Engineer: The target is the YopX protein from Gammaproteobacteria, possibly a single domain of it: MKLSIRFVKAHGVLKDERIVLKVLEDVDVGDYMLADTTYIAEGEISNELRHTFWIPNKEVEKDDLVVIYTKSGNDSTKLNKSGTKTHFFYWGLGRTIWNQDEDSAALFLIGNWSSKKV

The starting design is a 93-residue minibinder: MSELMKKVKAILRKYFPGSKEAKKYEKKLDKLDEILKKAGGPPDLYKIEVVFEEGIEATFKKMGLKSTKKKRKIRDAMFKELDEVFEEYKKQQ

Modelled complex:
């Protein structure tokens, strides 16, 4: 994993709710999908993914931060004073998702995918 | 900045008194403070929060603390105090 879930800010407050990820190695964040699911036990989550966010393609560098707001908004980048960047993304949801004790964030590395028009 | 960082480090000491692992992250916060002072202007609060959170998780692992409920209780309390420190700092700017 080249992307690490760190913490959620402003649980349950739609305008401010966001999750913070750390970039561990240079990567395209589009290789990852974020989901909200249910905590079952240590190291175990539900396979029922309630909401999914396939992060838009963007090259990011080691020690950058990725902030994903629950709400709608426009993607942007901020240059940090430390010389790294913070990348902002927006899930575009109309309600909060990180507001229950059993909520878990799951991060998936997409190894391969396929599609078919049905 | 130095005053902000002193308060952030104090939260780590309050919840993990005598922890060598937490002290390691206090030192990481000191190094970050040096970088931010050199740059001037307001600090990168997200970067401070990330180092703070890393210290919590590393200290839980060092302690061998397995209880998700207990870890969450401690973590929530520490983030509440951190948010209060940041709000106070913002009011003073």
């Amino acid at each position: 994993m080249k992307l690490s879930i760190r913490f959620v800010k402003a649980h349950g407050v739609l305008k401010d709710e966001r999750i913070v990820l750390k970039v561990l190695e240079d990567v395209d964040v589009g290789d990852y999908m974020l989901a909200d699911t249910t905590y079952i036990a240590e190291g175990e989550i539900s396979n029922e993914l309630r909401h999914t966010f396939w992060i838009p393609n963007k090259e990011v560098e080691k020690d950058d931060l990725v902030v994903i707001y629950t709400k709608s908004g426009n993607d942007s980048t901020k240059l940090n004073k430390s010389g790294t960047k913070t990348h902002f993304f927006y899930w575009g949801l109309g309600r909060t998702i990180w507001n229950q004790d059993e909520d878990s964030a799951a991060l998936f590395l997409i190894g391969n995918w396929s599609s078919k028009k049905v | 900045m130095s005053e902000l960082m002193k308060k952030v480090k104090a939260i780590l000491r309050k919840y993990f008194p005598g922890s060598k692992e937490a002290k390691k992250y206090e030192k990481k916060l000191d190094k970050l403070d040096e970088i931010l002072k050199k740059a001037g202007g307001p600090p990168d609060l997200y970067k401070i929060e990330v180092v703070f959170e890393e210290g919590i998780e590393a200290t839980f692992k060092k302690m061998g603390l397995k209880s998700t409920k207990k870890k969450r209780k401690i973590r929530d309390a520490m983030f509440k105090e951190l948010d209060e420190v940041f709000e106070e700092y913002k009011k003073q700017q």

How does it sit on the target?

Analyst: Its third helix lies against the target's strands. Binder Tyr46 and Val50 cover a hydrophobic patch that includes target Phe7, Val20 and Leu65, while binder Glu49, Glu53 and Glu54 pair with target Lys9, Arg6 and Lys22. The fourth helix adds contacts alongside, and the end of the second helix and the following loop meet target Lys81 and Ser82. All structures and outcomes here come from computational prediction, with nothing measured in an assay.

Engineer: What happens with tyrosine in place of Val50?

Analyst: Predicted binding is reduced. Valine, on the third helix, rests against target Phe7 and Leu65, and the mutant cannot be placed reliably. The space probably suits a compact hydrophobic group better than a large ring.

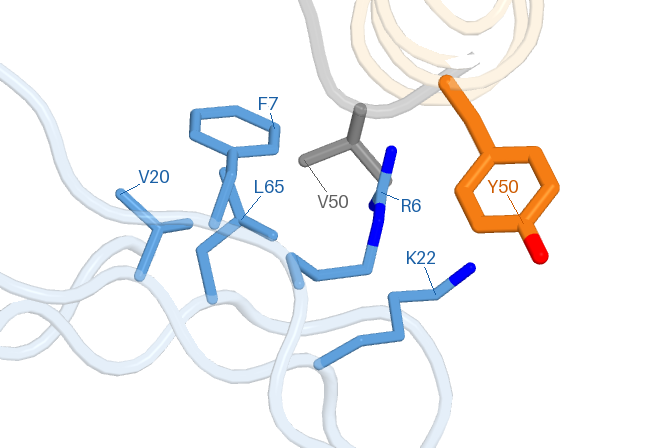
Tyrosine (orange) in place of binder Val50 (gray), with target Arg6, Phe7, Val20, Lys22 and Leu65 in blue. Only one of the repeated predictions is pictured each time, with dashes for its possible hydrogen bonds; the description keeps to bonds found in a majority of the models.

Engineer: And valine in place of Glu49, next door?

Analyst: That scores below the starting design. Glutamate lies against target Phe7 and Lys9 and forms a salt bridge with the lysine. Valine cannot supply that charge, a likely cost, though the mutant's pose is uncertain.

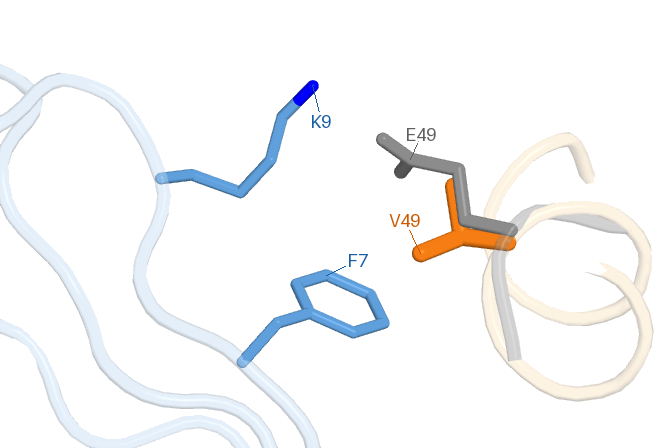
Valine in place of binder Glu49, overlaid on the earlier pose, with target Phe7 and Lys9.

Engineer: What about glutamate in place of Ala39?

Analyst: The modelled interaction gets weaker. This second-helix alanine touches target Lys81. An acid beside a lysine sounds attractive, but no dependable arrangement emerges, so the spot may prefer something small and neutral.

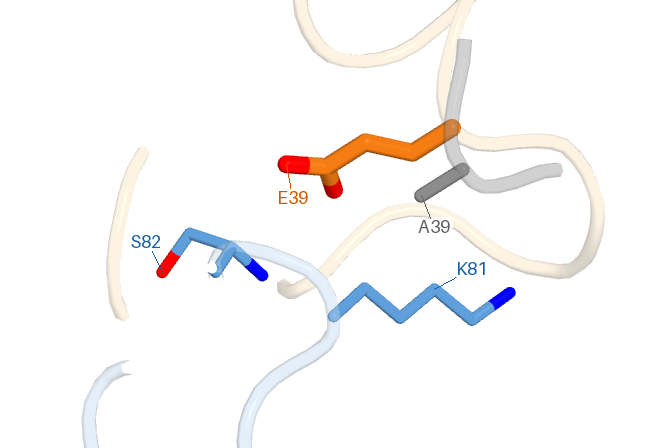
Glutamate in place of binder Ala39, with target Lys81 and Ser82.

Engineer: How does leucine in place of Glu53 fare?

Analyst: It is expected to reduce affinity. From the third helix, glutamate contacts target Arg6 and Phe7 and pairs with the arginine's charge. Leucine offers only hydrocarbon, which presumably cannot make up for the salt bridge. Its own contacts are unresolved.

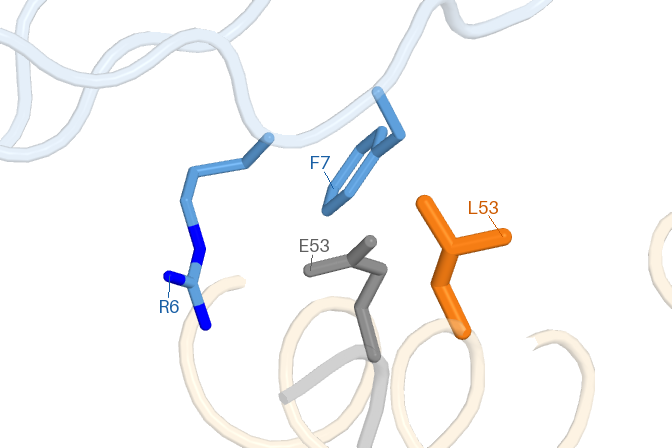
Leucine in place of binder Glu53, with target Arg6 and Phe7.

Engineer: On the fourth helix, what does tryptophan in place of Phe79 do?

Analyst: Predicted binding is improved, and this mutant becomes the working design. Both rings lie against target Phe7, and the broader indole may cover it better. The gain comes even though binder Thr68, Arg72 and Arg75 lose their respective hydrogen bonds to target Glu42 and the backbones of Asp101 and Arg6.

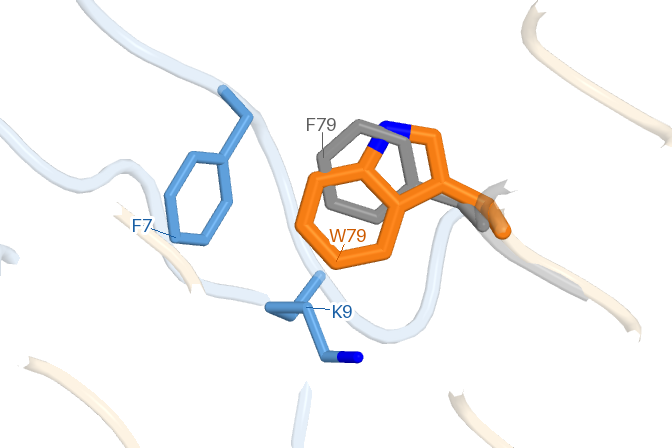
Tryptophan in place of binder Phe79, with target Phe7 and Lys9.

Engineer: And lysine in place of Asp83, a turn along that helix?

Analyst: It scores far below the working design. Aspartate forms a salt bridge with target Lys9. The mutant has no trustworthy pose, but the reversal would plausibly turn attraction into repulsion.

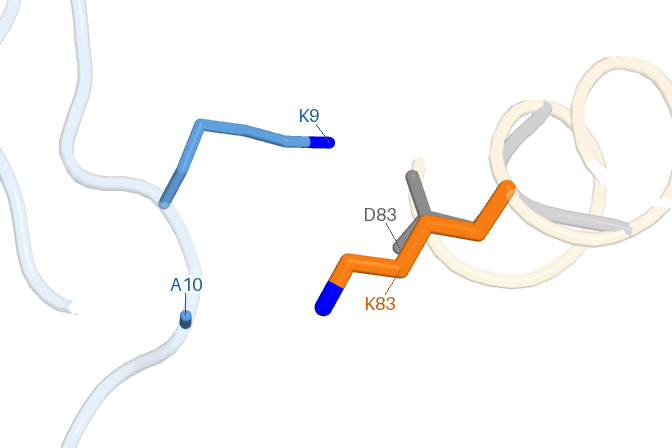
Lysine in place of binder Asp83, overlaid on the earlier pose, with target Lys9 and Ala10.

Engineer: What about phenylalanine in place of Tyr46?

Analyst: The modelled interaction gets much weaker. This third-helix tyrosine touches target Val20, Val67 and Phe88 and hydrogen bonds to Arg18. Phenylalanine keeps the ring without the hydroxyl, and its placement is unclear. A ring this bulky may need that polar anchor to sit well here.

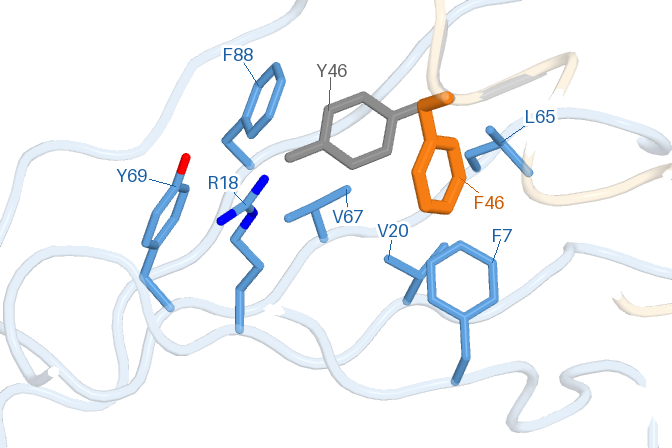
Phenylalanine in place of binder Tyr46, overlaid on the earlier pose, with target residues including Arg18, Val20, Val67 and Phe88.

Engineer: How about glutamine in place of Glu49?

Analyst: Predicted binding is sharply reduced, and the binder's position becomes uncertain. Glutamine has nearly the shape of glutamate but no charge. Taken with the valine mutant, this suggests that the salt bridge to target Lys9 is what matters.

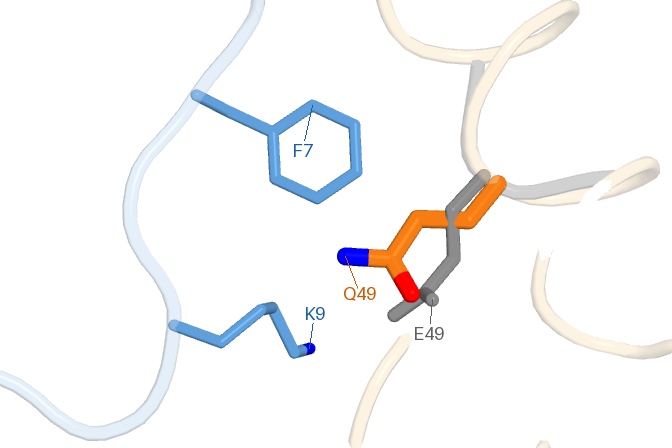
Glutamine in place of binder Glu49, overlaid on the earlier pose, with target Phe7 and Lys9.

Engineer: What comes of alanine in place of Gly41?

Analyst: Expected affinity falls a long way. Glycine, in the loop between the second and third helices, only grazes target Lys81, and the mutant has no settled pose, so contacts don't explain this. The loop may need backbone angles that only glycine adopts easily.

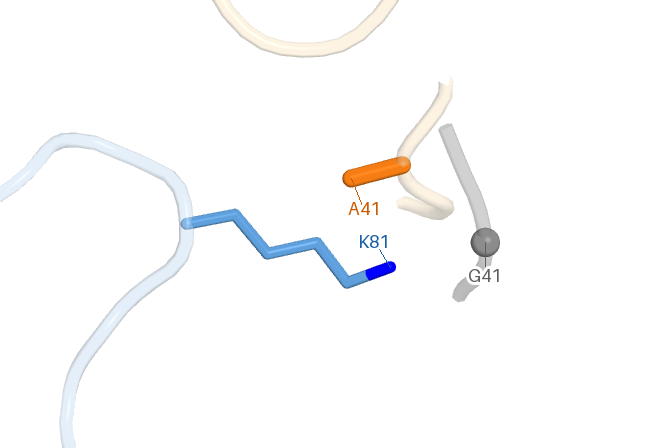
Alanine in place of binder Gly41, overlaid on the earlier pose, with target Lys81.

Engineer: And tyrosine in place of Lys47, on the third helix?

Analyst: Predicted binding is essentially unchanged, so lysine stays. Both side chains touch target Leu65 and hydrogen bond to Thr84 and the backbone of Asp63. Tyrosine adds packing and a hydrogen bond with target Asn80. Meanwhile binder Glu57 pairs with target Arg6, and binder Tyr46 trades target Phe88 for Leu65. The added contacts bring no clear net benefit.

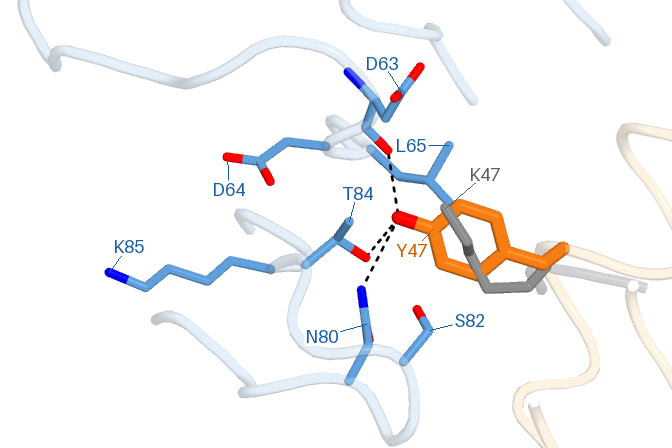
Tyrosine in place of binder Lys47, with target residues including Asp63, Leu65, Asn80 and Thr84.

Engineer: What does lysine in place of Glu54 do?

Analyst: It is expected to reduce affinity greatly. This third-helix glutamate forms a salt bridge with target Lys22. The mutant's geometry is in doubt, but two facing lysines would probably repel.

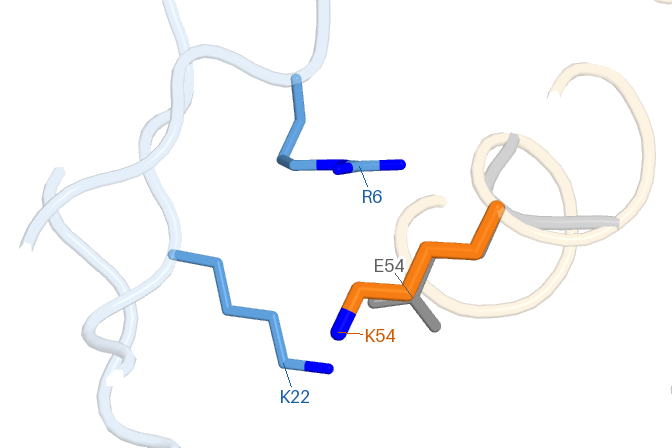
Lysine in place of binder Glu54, overlaid on the earlier pose, with target Arg6 and Lys22.

Engineer: What about isoleucine in place of Tyr46?

Analyst: The modelled interaction gets much stronger, and the replacement joins Trp79 in the working design. Isoleucine keeps the contact with target Val20 and picks up Leu65, giving up Val67, Phe88 and the hydrogen bond to Arg18. That bond is therefore dispensable. Since phenylalanine does so poorly, the advantage seems to lie in a compact, branched shape more than in hydrophobicity alone.

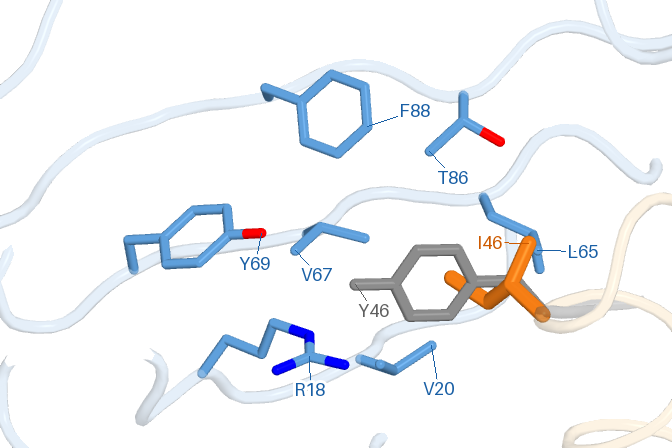
Isoleucine in place of binder Tyr46, with target residues including Arg18, Val20, Leu65, Val67 and Phe88.

Engineer: How does aspartate in place of Ala39 fare?

Analyst: This mutant scores far below the working design. Like alanine, aspartate touches target Lys81, but it forms no salt bridge, and binder Asp44 loses its hydrogen bond to the backbone of target Ser82. As with glutamate, an acid here may be hard to accommodate, though the contacts hardly explain so large a drop.

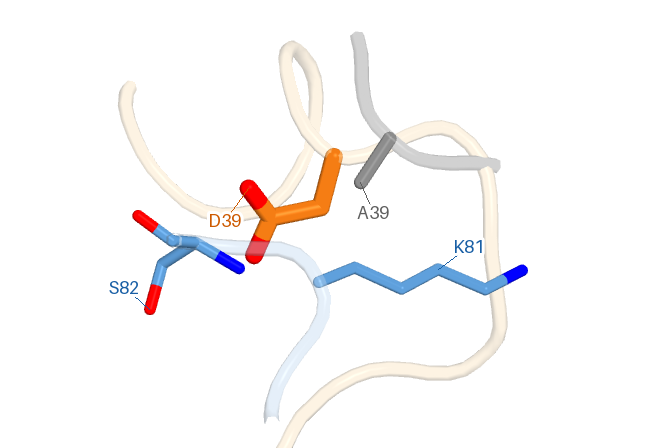
Aspartate in place of binder Ala39, with target Lys81 and Ser82.

Engineer: And glutamine in place of Leu36, on the same helix?

Analyst: That is expected to enhance affinity, and it is carried forward. Leucine only brushes target Lys81 and Ser82, whereas glutamine settles against Lys81. The backbone of binder Pro42 regains a hydrogen bond to that lysine, seen also in the starting design. Binder Asp44 gains a salt bridge with target Lys78 while losing its bond to the Ser82 backbone. A flexible polar side chain may suit this polar target loop better.

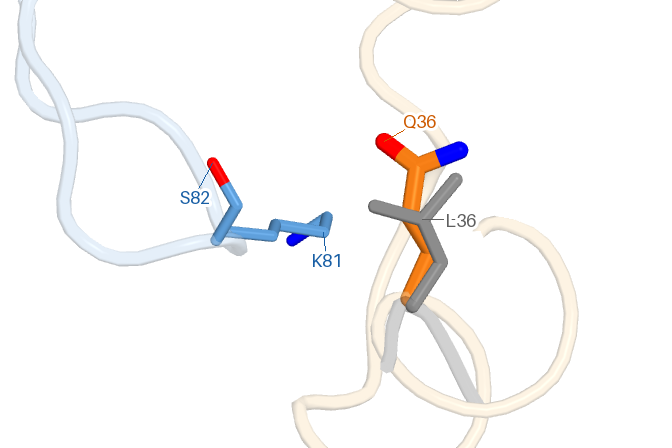
Glutamine in place of binder Leu36, with target Lys81 and Ser82.

Engineer: What does leucine in place of Glu53 do in this working design?

Analyst: Predicted binding is greatly reduced. Glutamate still touches target Phe7 and pairs with Arg6, and leucine again leaves the complex poorly defined. The charge appears to matter in both backgrounds.

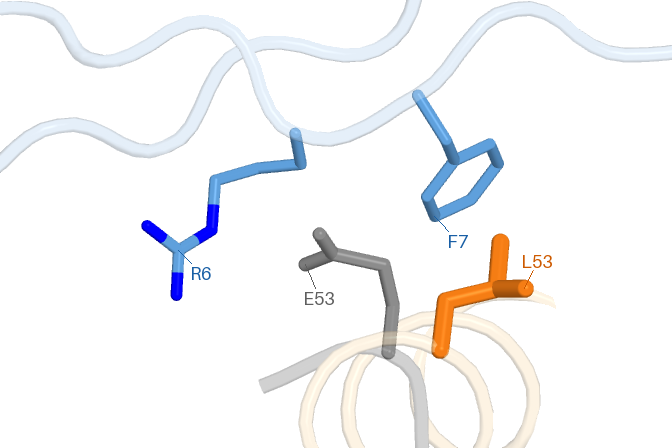
Leucine in place of binder Glu53, with target Arg6 and Phe7.

Engineer: How about glutamate in place of Thr68?

Analyst: The modelled interaction stays about level, and threonine is retained. Its hydrogen bond from the fourth helix to target Tyr39 disappears, and the new acid sits near the like charge of target Glu42. Binder Arg72, however, gains a salt bridge with target Asp101, which may offset those costs.

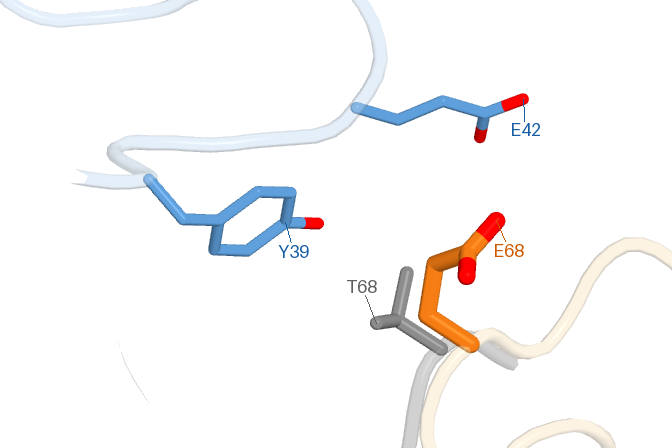
Glutamate in place of binder Thr68, with target Tyr39 and Glu42.

Engineer: And arginine in place of Gly41?

Analyst: It scores far below the working design. Glycine has only a glancing contact with target Lys81, and where arginine would sit is unclear. Repulsion from that lysine is possible, but neutral alanine also does badly, so loop geometry is the likelier shared cause.

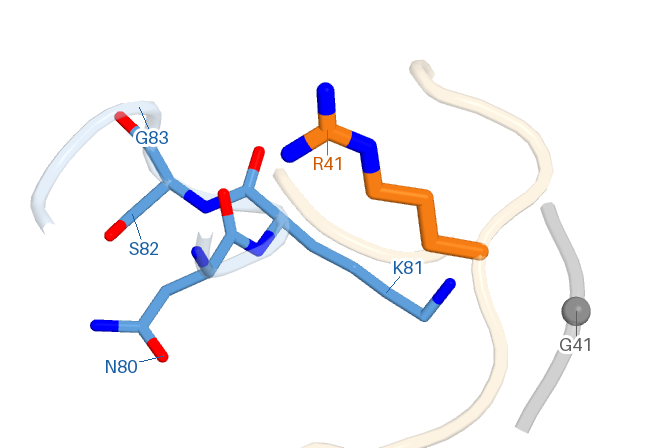
Arginine in place of binder Gly41, overlaid on the earlier pose, with target Asn80, Lys81, Ser82 and Gly83.

Engineer: What happens with glutamate in place of Lys47?

Analyst: Predicted binding is improved, and the replacement is kept. In the working design, lysine touches target Asn80 and hydrogen bonds to Thr84. Glutamate stays against Asn80 but bonds instead to the side chain and backbone of target Ser82. Elsewhere, binder Arg72 gains packing and a salt bridge with target Asp101, while binder Asp44 loses contact with Asn80. A carboxylate can accept hydrogen bonds from both a hydroxyl and a backbone amide, which may explain the fit.

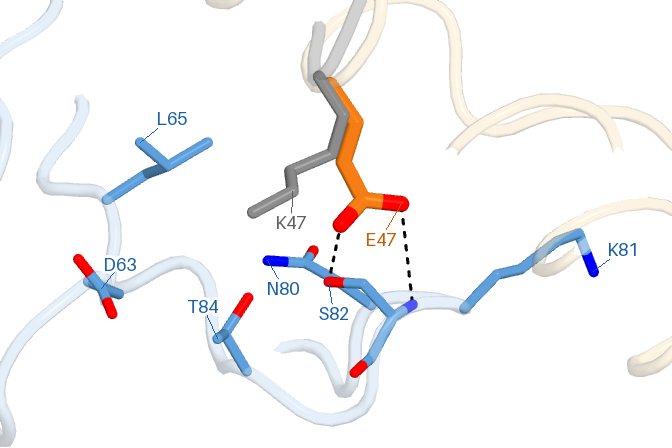
Glutamate in place of binder Lys47, with target residues including Asn80, Ser82 and Thr84.

Engineer: Which design ranks highest overall?

Analyst: The one carrying Gln36, Ile46, Glu47 and Trp79, which has a confidently modelled interface and predicted binding far above that of the start: MSELMKKVKAILRKYFPGSKEAKKYEKKLDKLDEIQKKAGGPPDLIEIEVVFEEGIEATFKKMGLKSTKKKRKIRDAMWKELDEVFEEYKKQQ

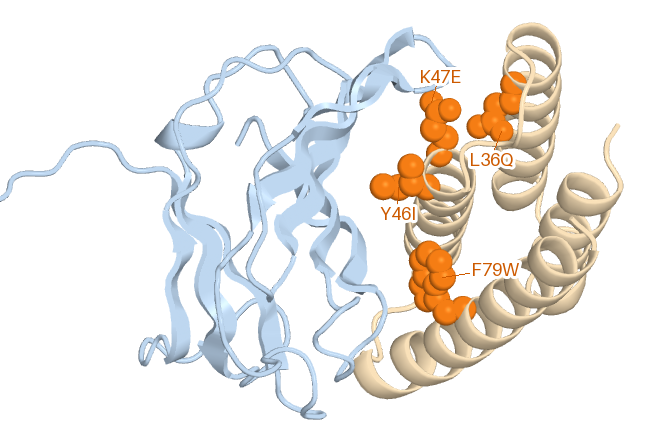
The whole final complex, with the target pale blue, the binder pale orange and the side chains that differ from the start as orange spheres.

Engineer: So what does this target want from a binder?

Analyst: The predictions favor a closely fitted hydrophobic center bordered by acids. Compact, branched side chains at binder positions 46 and 50 cover target Val20, Leu65 and Phe7, and tryptophan at 79 also meets Phe7. Around them, binder Glu49 and Asp83 pair with target Lys9, Glu53 with target Arg6, and Glu54 with target Lys22.

Against the target loop bearing Lys81 and Ser82, they favor glutamine at binder position 36, alanine at 39, glycine at 41 and glutamate at 47. Position 68 looks more tolerant, with threonine and glutamate about equal.

They argue against neutralizing the acids at 49 and 53, reversing those at 54 and 83, putting an acid at 39, or replacing the loop glycine. Aromatic bulk is favored at 79 but best avoided at 46 and 50, where smaller aliphatic side chains give the stronger modelled interaction.